# Replacements in a nanobody against a Microvirgula hemerythrin-like protein

The target was a hemerythrin-like domain-containing protein from Microvirgula, or possibly one domain of it. Its site was a mostly helical surface extending onto the C-terminal tail, with both hydrophobic and charged side chains. Every structure and outcome here is a model's prediction, plausible but not verified by experiment.

Target sequence: MKRHPLLQSLSREHQPALSLAVRLKRADAGQAVSVFAQLDQPALLTHFEEEERDWLPLLLADDERPLRERTLTEHRQLRAQLAAISDGDSARIADFAAALEAHVRFEERELFPLIERHLPG

Starting nanobody: QVQLQESGGGLVQAGGSLRLSCAASGRTEGISIMGWFRQAPGTEREFVAAIIIISLKTYYADSVKGRFTISIDKAKNTVYLQMNSLKPEDTAVYYCAALSIDPDGEISYYWGQGTQVTVSS

Residues are numbered sequentially along each chain, without an antibody scheme. In the starting complex, the binder's CDR2 lay against target E50, R53, D54 and W55, and CDR3 against L58, H118 and P120. Framework residues covered target P5, L6, P120 and G121. Each design was built on the best so far, called the baseline, and all replacements were in the binder.

## I54→L

The I54→L variant was predicted to lose affinity. In CDR2, I54 had only grazed target R53 and D54, yet with leucine the model could not place the binder reliably. Such marginal contacts did not explain the loss.

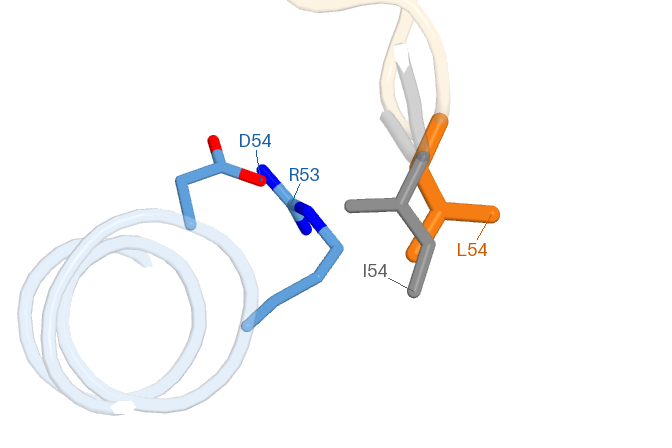
I54→L near target R53 and D54, with the old side chain in gray, the new one in orange and target residues in blue. Dashes in these pictures mark polar contacts in a single prediction; the discussion ignores those that don't recur across predictions.

## P103→S

The modeled complex suggested that P103→S left binding about level with the baseline. Neither side chain at this CDR3 position made lasting contact with the target, which probably explains the tolerance. Proline was retained.

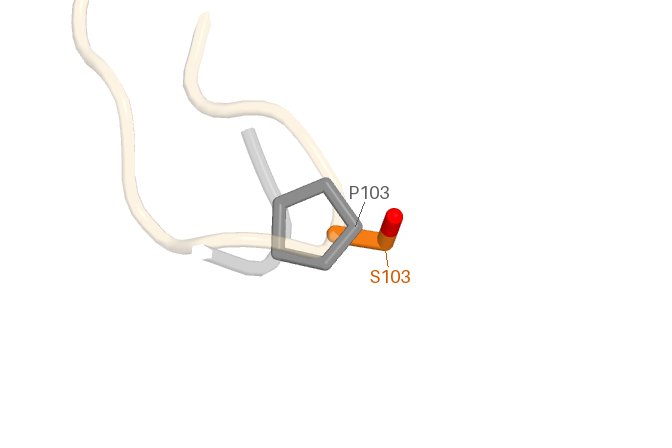
P103→S, with no target residue close enough to draw.

## I54→K

Compared with the baseline, the binder carrying I54→K showed essentially no change in predicted affinity. Lysine might have paired with target D54, but it made no consistent contact. Giving up isoleucine's glancing contacts apparently cost little, and the baseline stood.

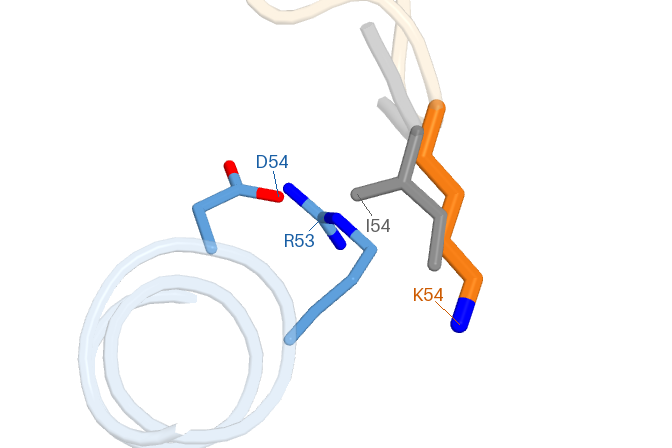
I54→K near target R53 and D54.

## K57→Y

The K57→Y variant lost affinity in the model. K57, in CDR2, had lain against target E50 and formed a salt bridge with it, whereas the variant had no dependable binding pose. A flexible, positive side chain probably suited this acidic spot better than a neutral ring.

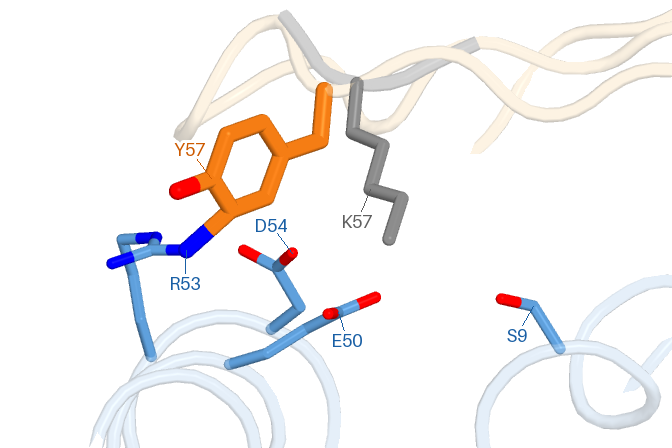
K57→Y with target S9, E50, R53 and D54.

## G105→V

The modeled complex suggested that G105→V tightened binding. Glycine at this CDR3 position had hardly reached target L60, while valine packed against it. The added hydrophobic contact was the likely reason, and this design became the baseline.

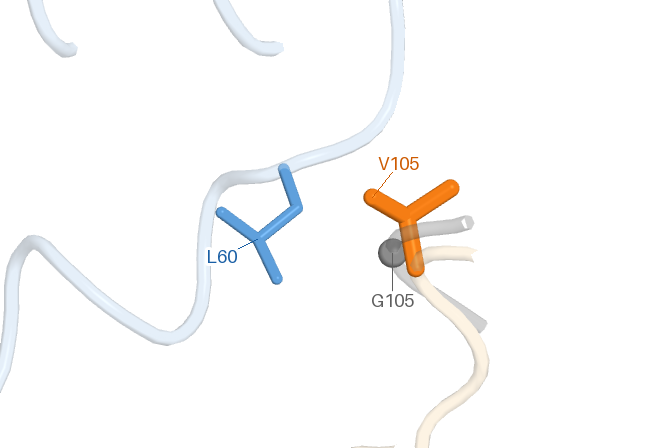
G105→V beside target L60.

## I33→L + I107→V

Relative to the baseline, the binder carrying I33→L + I107→V showed a large gain in predicted affinity. In CDR1, I33 had contacted only target W55, but leucine reached L6 as well. In CDR3, the smaller V107 kept isoleucine's contacts with target L58 and H118.

The rest of CDR3 also adjusted. Binder L99 gained contact with target L58, and I101 with P57, while V105 left L60 and Y109 lost its hydrogen bond to the H118 backbone. Better packing across the hydrophobic surface plausibly outweighed those losses, although neither replacement could be credited alone. Both were carried forward.

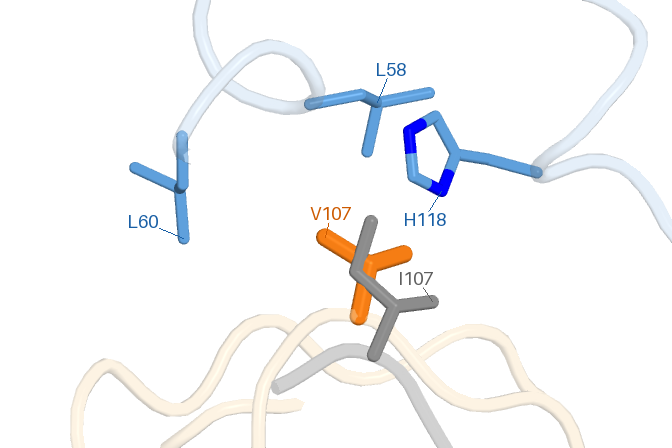
I107→V with target L58, L60 and H118.

## A50→I + L99→R

The A50→I + L99→R variant was predicted to lose much of its affinity. A50, in CDR2, had just brushed target L6, and L99 had rested on L58. No credible pose remained. Isoleucine may have crowded L6, or arginine may have brought a charge into a hydrophobic contact, but the paired change could not distinguish these possibilities.

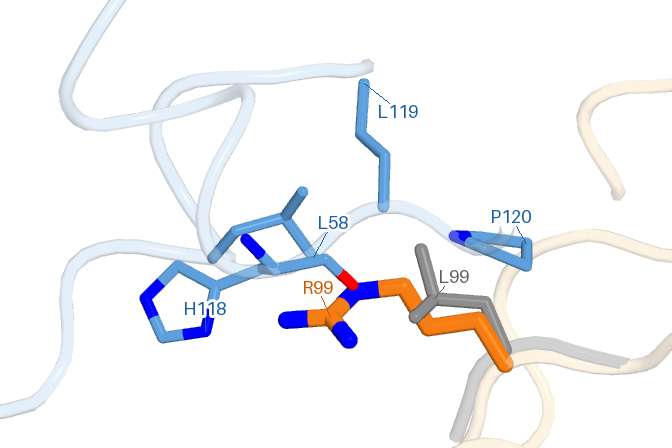
L99→R with target L58, H118, L119 and P120, the variant superposed on the earlier design's pose.

## L33→F + V107→P

The modeled complex suggested that L33→F + V107→P greatly loosened binding. F33 kept target L6 but exchanged W55 for L119 and P120, while P107 kept H118 and lost L58. Two hydrophobic contacts were thus given up, and proline may also have distorted CDR3. Either replacement could have been responsible.

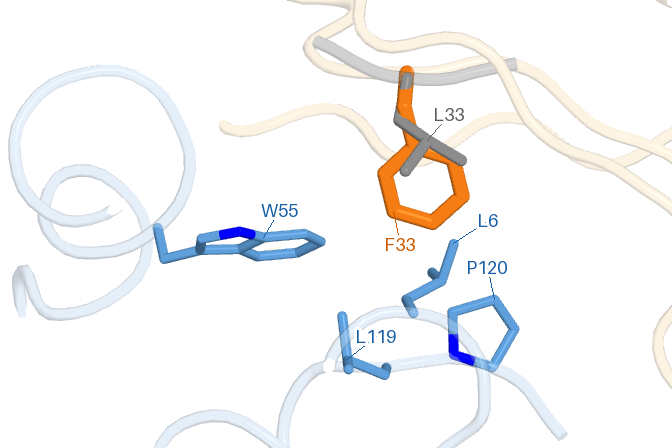
L33→F with target L6, W55, L119 and P120.

## S55→Y

Against the baseline, the binder carrying S55→Y showed a large loss of predicted affinity. This CDR2 serine had sat against target R53 and hydrogen-bonded to D54. With tyrosine, the model found no convincing arrangement. Although it also carries a hydroxyl, tyrosine was probably too long and bulky to make the same close bond.

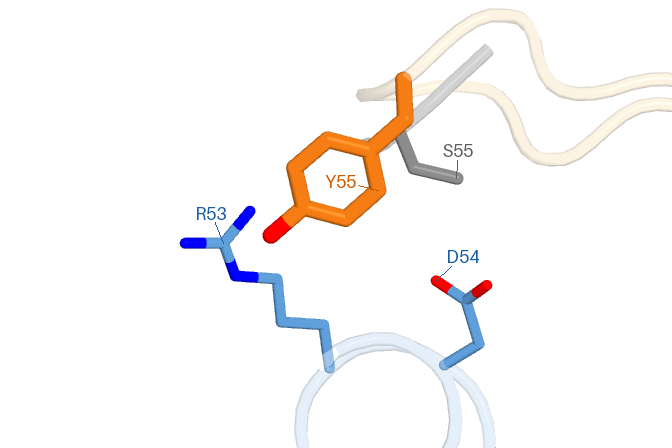
S55→Y with target R53 and D54.

## Y109→N

The Y109→N variant was predicted to gain affinity. In the baseline, this CDR3 tyrosine had packed against target L119 and P120. Asparagine kept the P120 contact and restored a hydrogen bond to the H118 backbone. Binder L99 now reached target L119, while I101 lost a contact with L60. The smaller polar residue seemed to suit the exposed backbone and may have left room for L99. This design became the baseline.

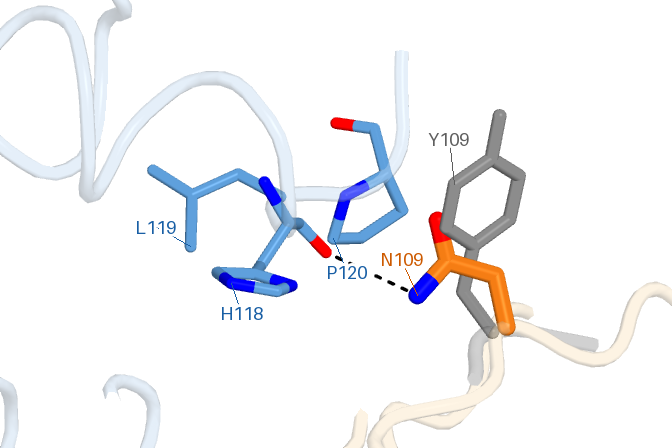
Y109→N with target H118, L119 and P120.

## I52→N + Y59→V

The modeled complex suggested that I52→N + Y59→V, both in CDR2, weakened binding sharply. I52 had packed against target D54 and W55, whereas asparagine only hydrogen-bonded to D54. Y59 had covered L6 and W55 and hydrogen-bonded to E50, whereas valine kept only L6. Binder S55 also lost its bond to D54, and L99 its contact with L119.

The K57 salt bridge to target E50, absent from this baseline, returned, and binder K65 no longer sat near the like-charged target R12. Neither change compensated. Uncovering W55 was a likely cause, though the replacements were not tested separately.

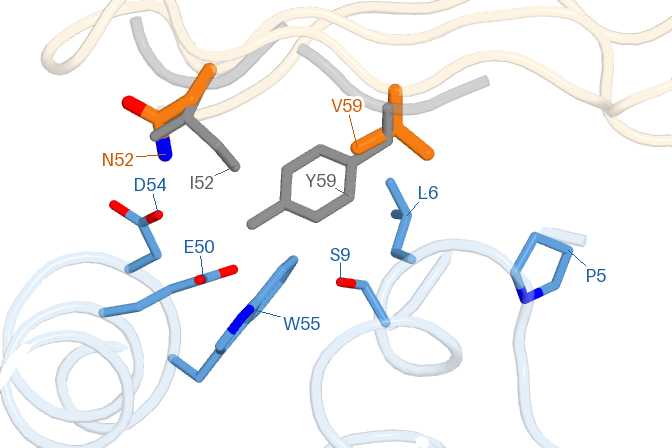
I52→N + Y59→V with target P5, L6, S9, E50, D54 and W55.

## K57→Y + L99→F

Compared with the baseline, the binder carrying K57→Y + L99→F showed a steep fall in predicted affinity. K57 had contacted target E50, and L99 had spanned L58 and L119. The variant could not be positioned with confidence. K57→Y alone had already been unfavorable in an earlier background, so the contribution of phenylalanine remained unclear.

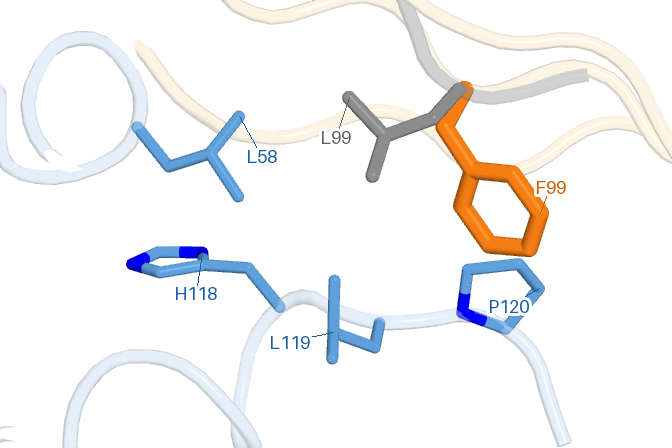
L99→F with target L58, H118, L119 and P120, the variant superposed on the earlier design's pose.

## L33→N

The L33→N variant was predicted to lose affinity heavily. Leucine had bridged target L6 and W55, but asparagine only skimmed W55. Binder W111 also lost target G121, and regaining the K57–E50 salt bridge and the I101–L60 contact did not make up the difference. Since asparagine is close to leucine in size, the result pointed to a need for hydrophobic character here.

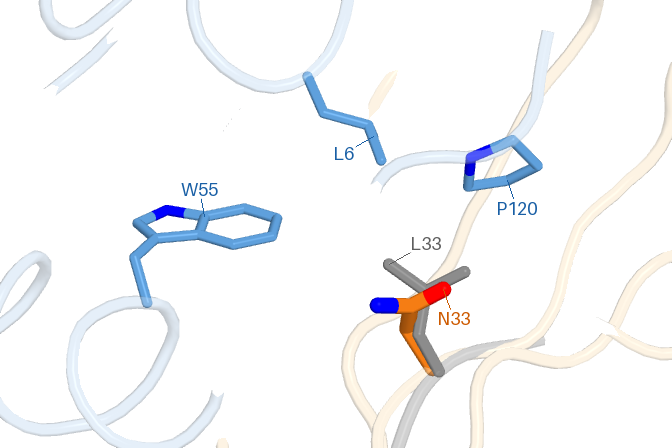
L33→N with target L6, W55 and P120.

## I54→V

The modeled complex suggested that I54→V made no real difference to binding. Like isoleucine, valine only brushed target R53 and D54, so the baseline was kept. With valine and lysine both tolerated, the earlier leucine result remained unexplained.

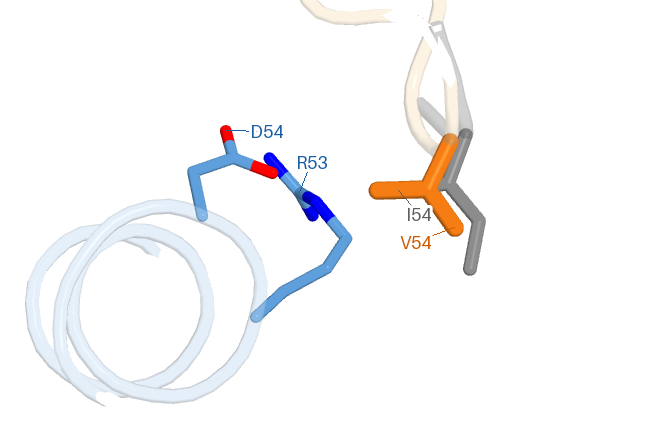
I54→V near target R53 and D54.

## L99→Y

Relative to the baseline, the binder carrying L99→Y showed a large drop in predicted affinity. Tyrosine kept target L58 but traded L119 for packing and a hydrogen bond with H118. Binder V107 lost H118, and N109 lost both its backbone hydrogen bond and P120, while I101 regained L60. The ring appeared to win its new contacts by displacing its neighbors.

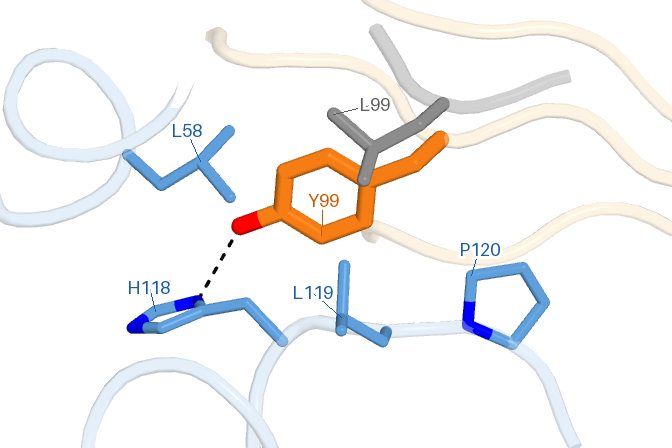
L99→Y with target L58, H118, L119 and P120.

## The resulting nanobody

The best design carried I33→L + G105→V + I107→V + Y109→N. It was predicted to bind far better than the starting nanobody, with a confidently modeled interface.

Final sequence: QVQLQESGGGLVQAGGSLRLSCAASGRTEGISLMGWFRQAPGTEREFVAAIIIISLKTYYADSVKGRFTISIDKAKNTVYLQMNSLKPEDTAVYYCAALSIDPDVEVSNYWGQGTQVTVSS

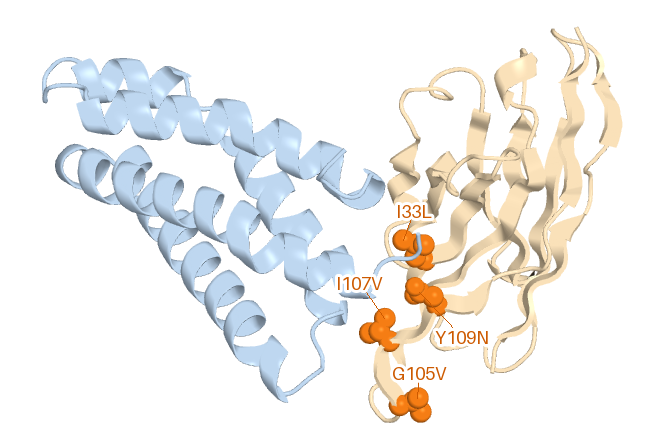
The final complex, with the target in pale blue, the binder in pale orange and side chains that differ from the start as orange spheres.

## What this target wanted from a binder

The predictions favored close hydrophobic coverage of target L6, W55 and L58. Binder L33 and Y59 each spanned L6 and W55, with I52 also on W55, while L99, I101 and V107 gathered around L58. Leucine was the preferred residue at both 33 and 99. Framework F47, F37 and W111 covered the target's terminal segments but were never varied.

Around this core, the predictions favored a small hydrogen-bonding residue at binder 55 for target D54, and another at 109 for the H118 backbone. Lysine was preferred to tyrosine at 57, beside target E50, although its salt bridge was not needed in the best design. V105 helped when introduced, but its L60 contact did not persist. Binder 54 and 103 offered no gain.

The changes to avoid were a polar residue at binder 33, tyrosine at 55, 57 or 99, and probably anything that uncovered target W55. In these models, new hydrogen bonds and salt bridges did not rescue designs that disturbed the central packing.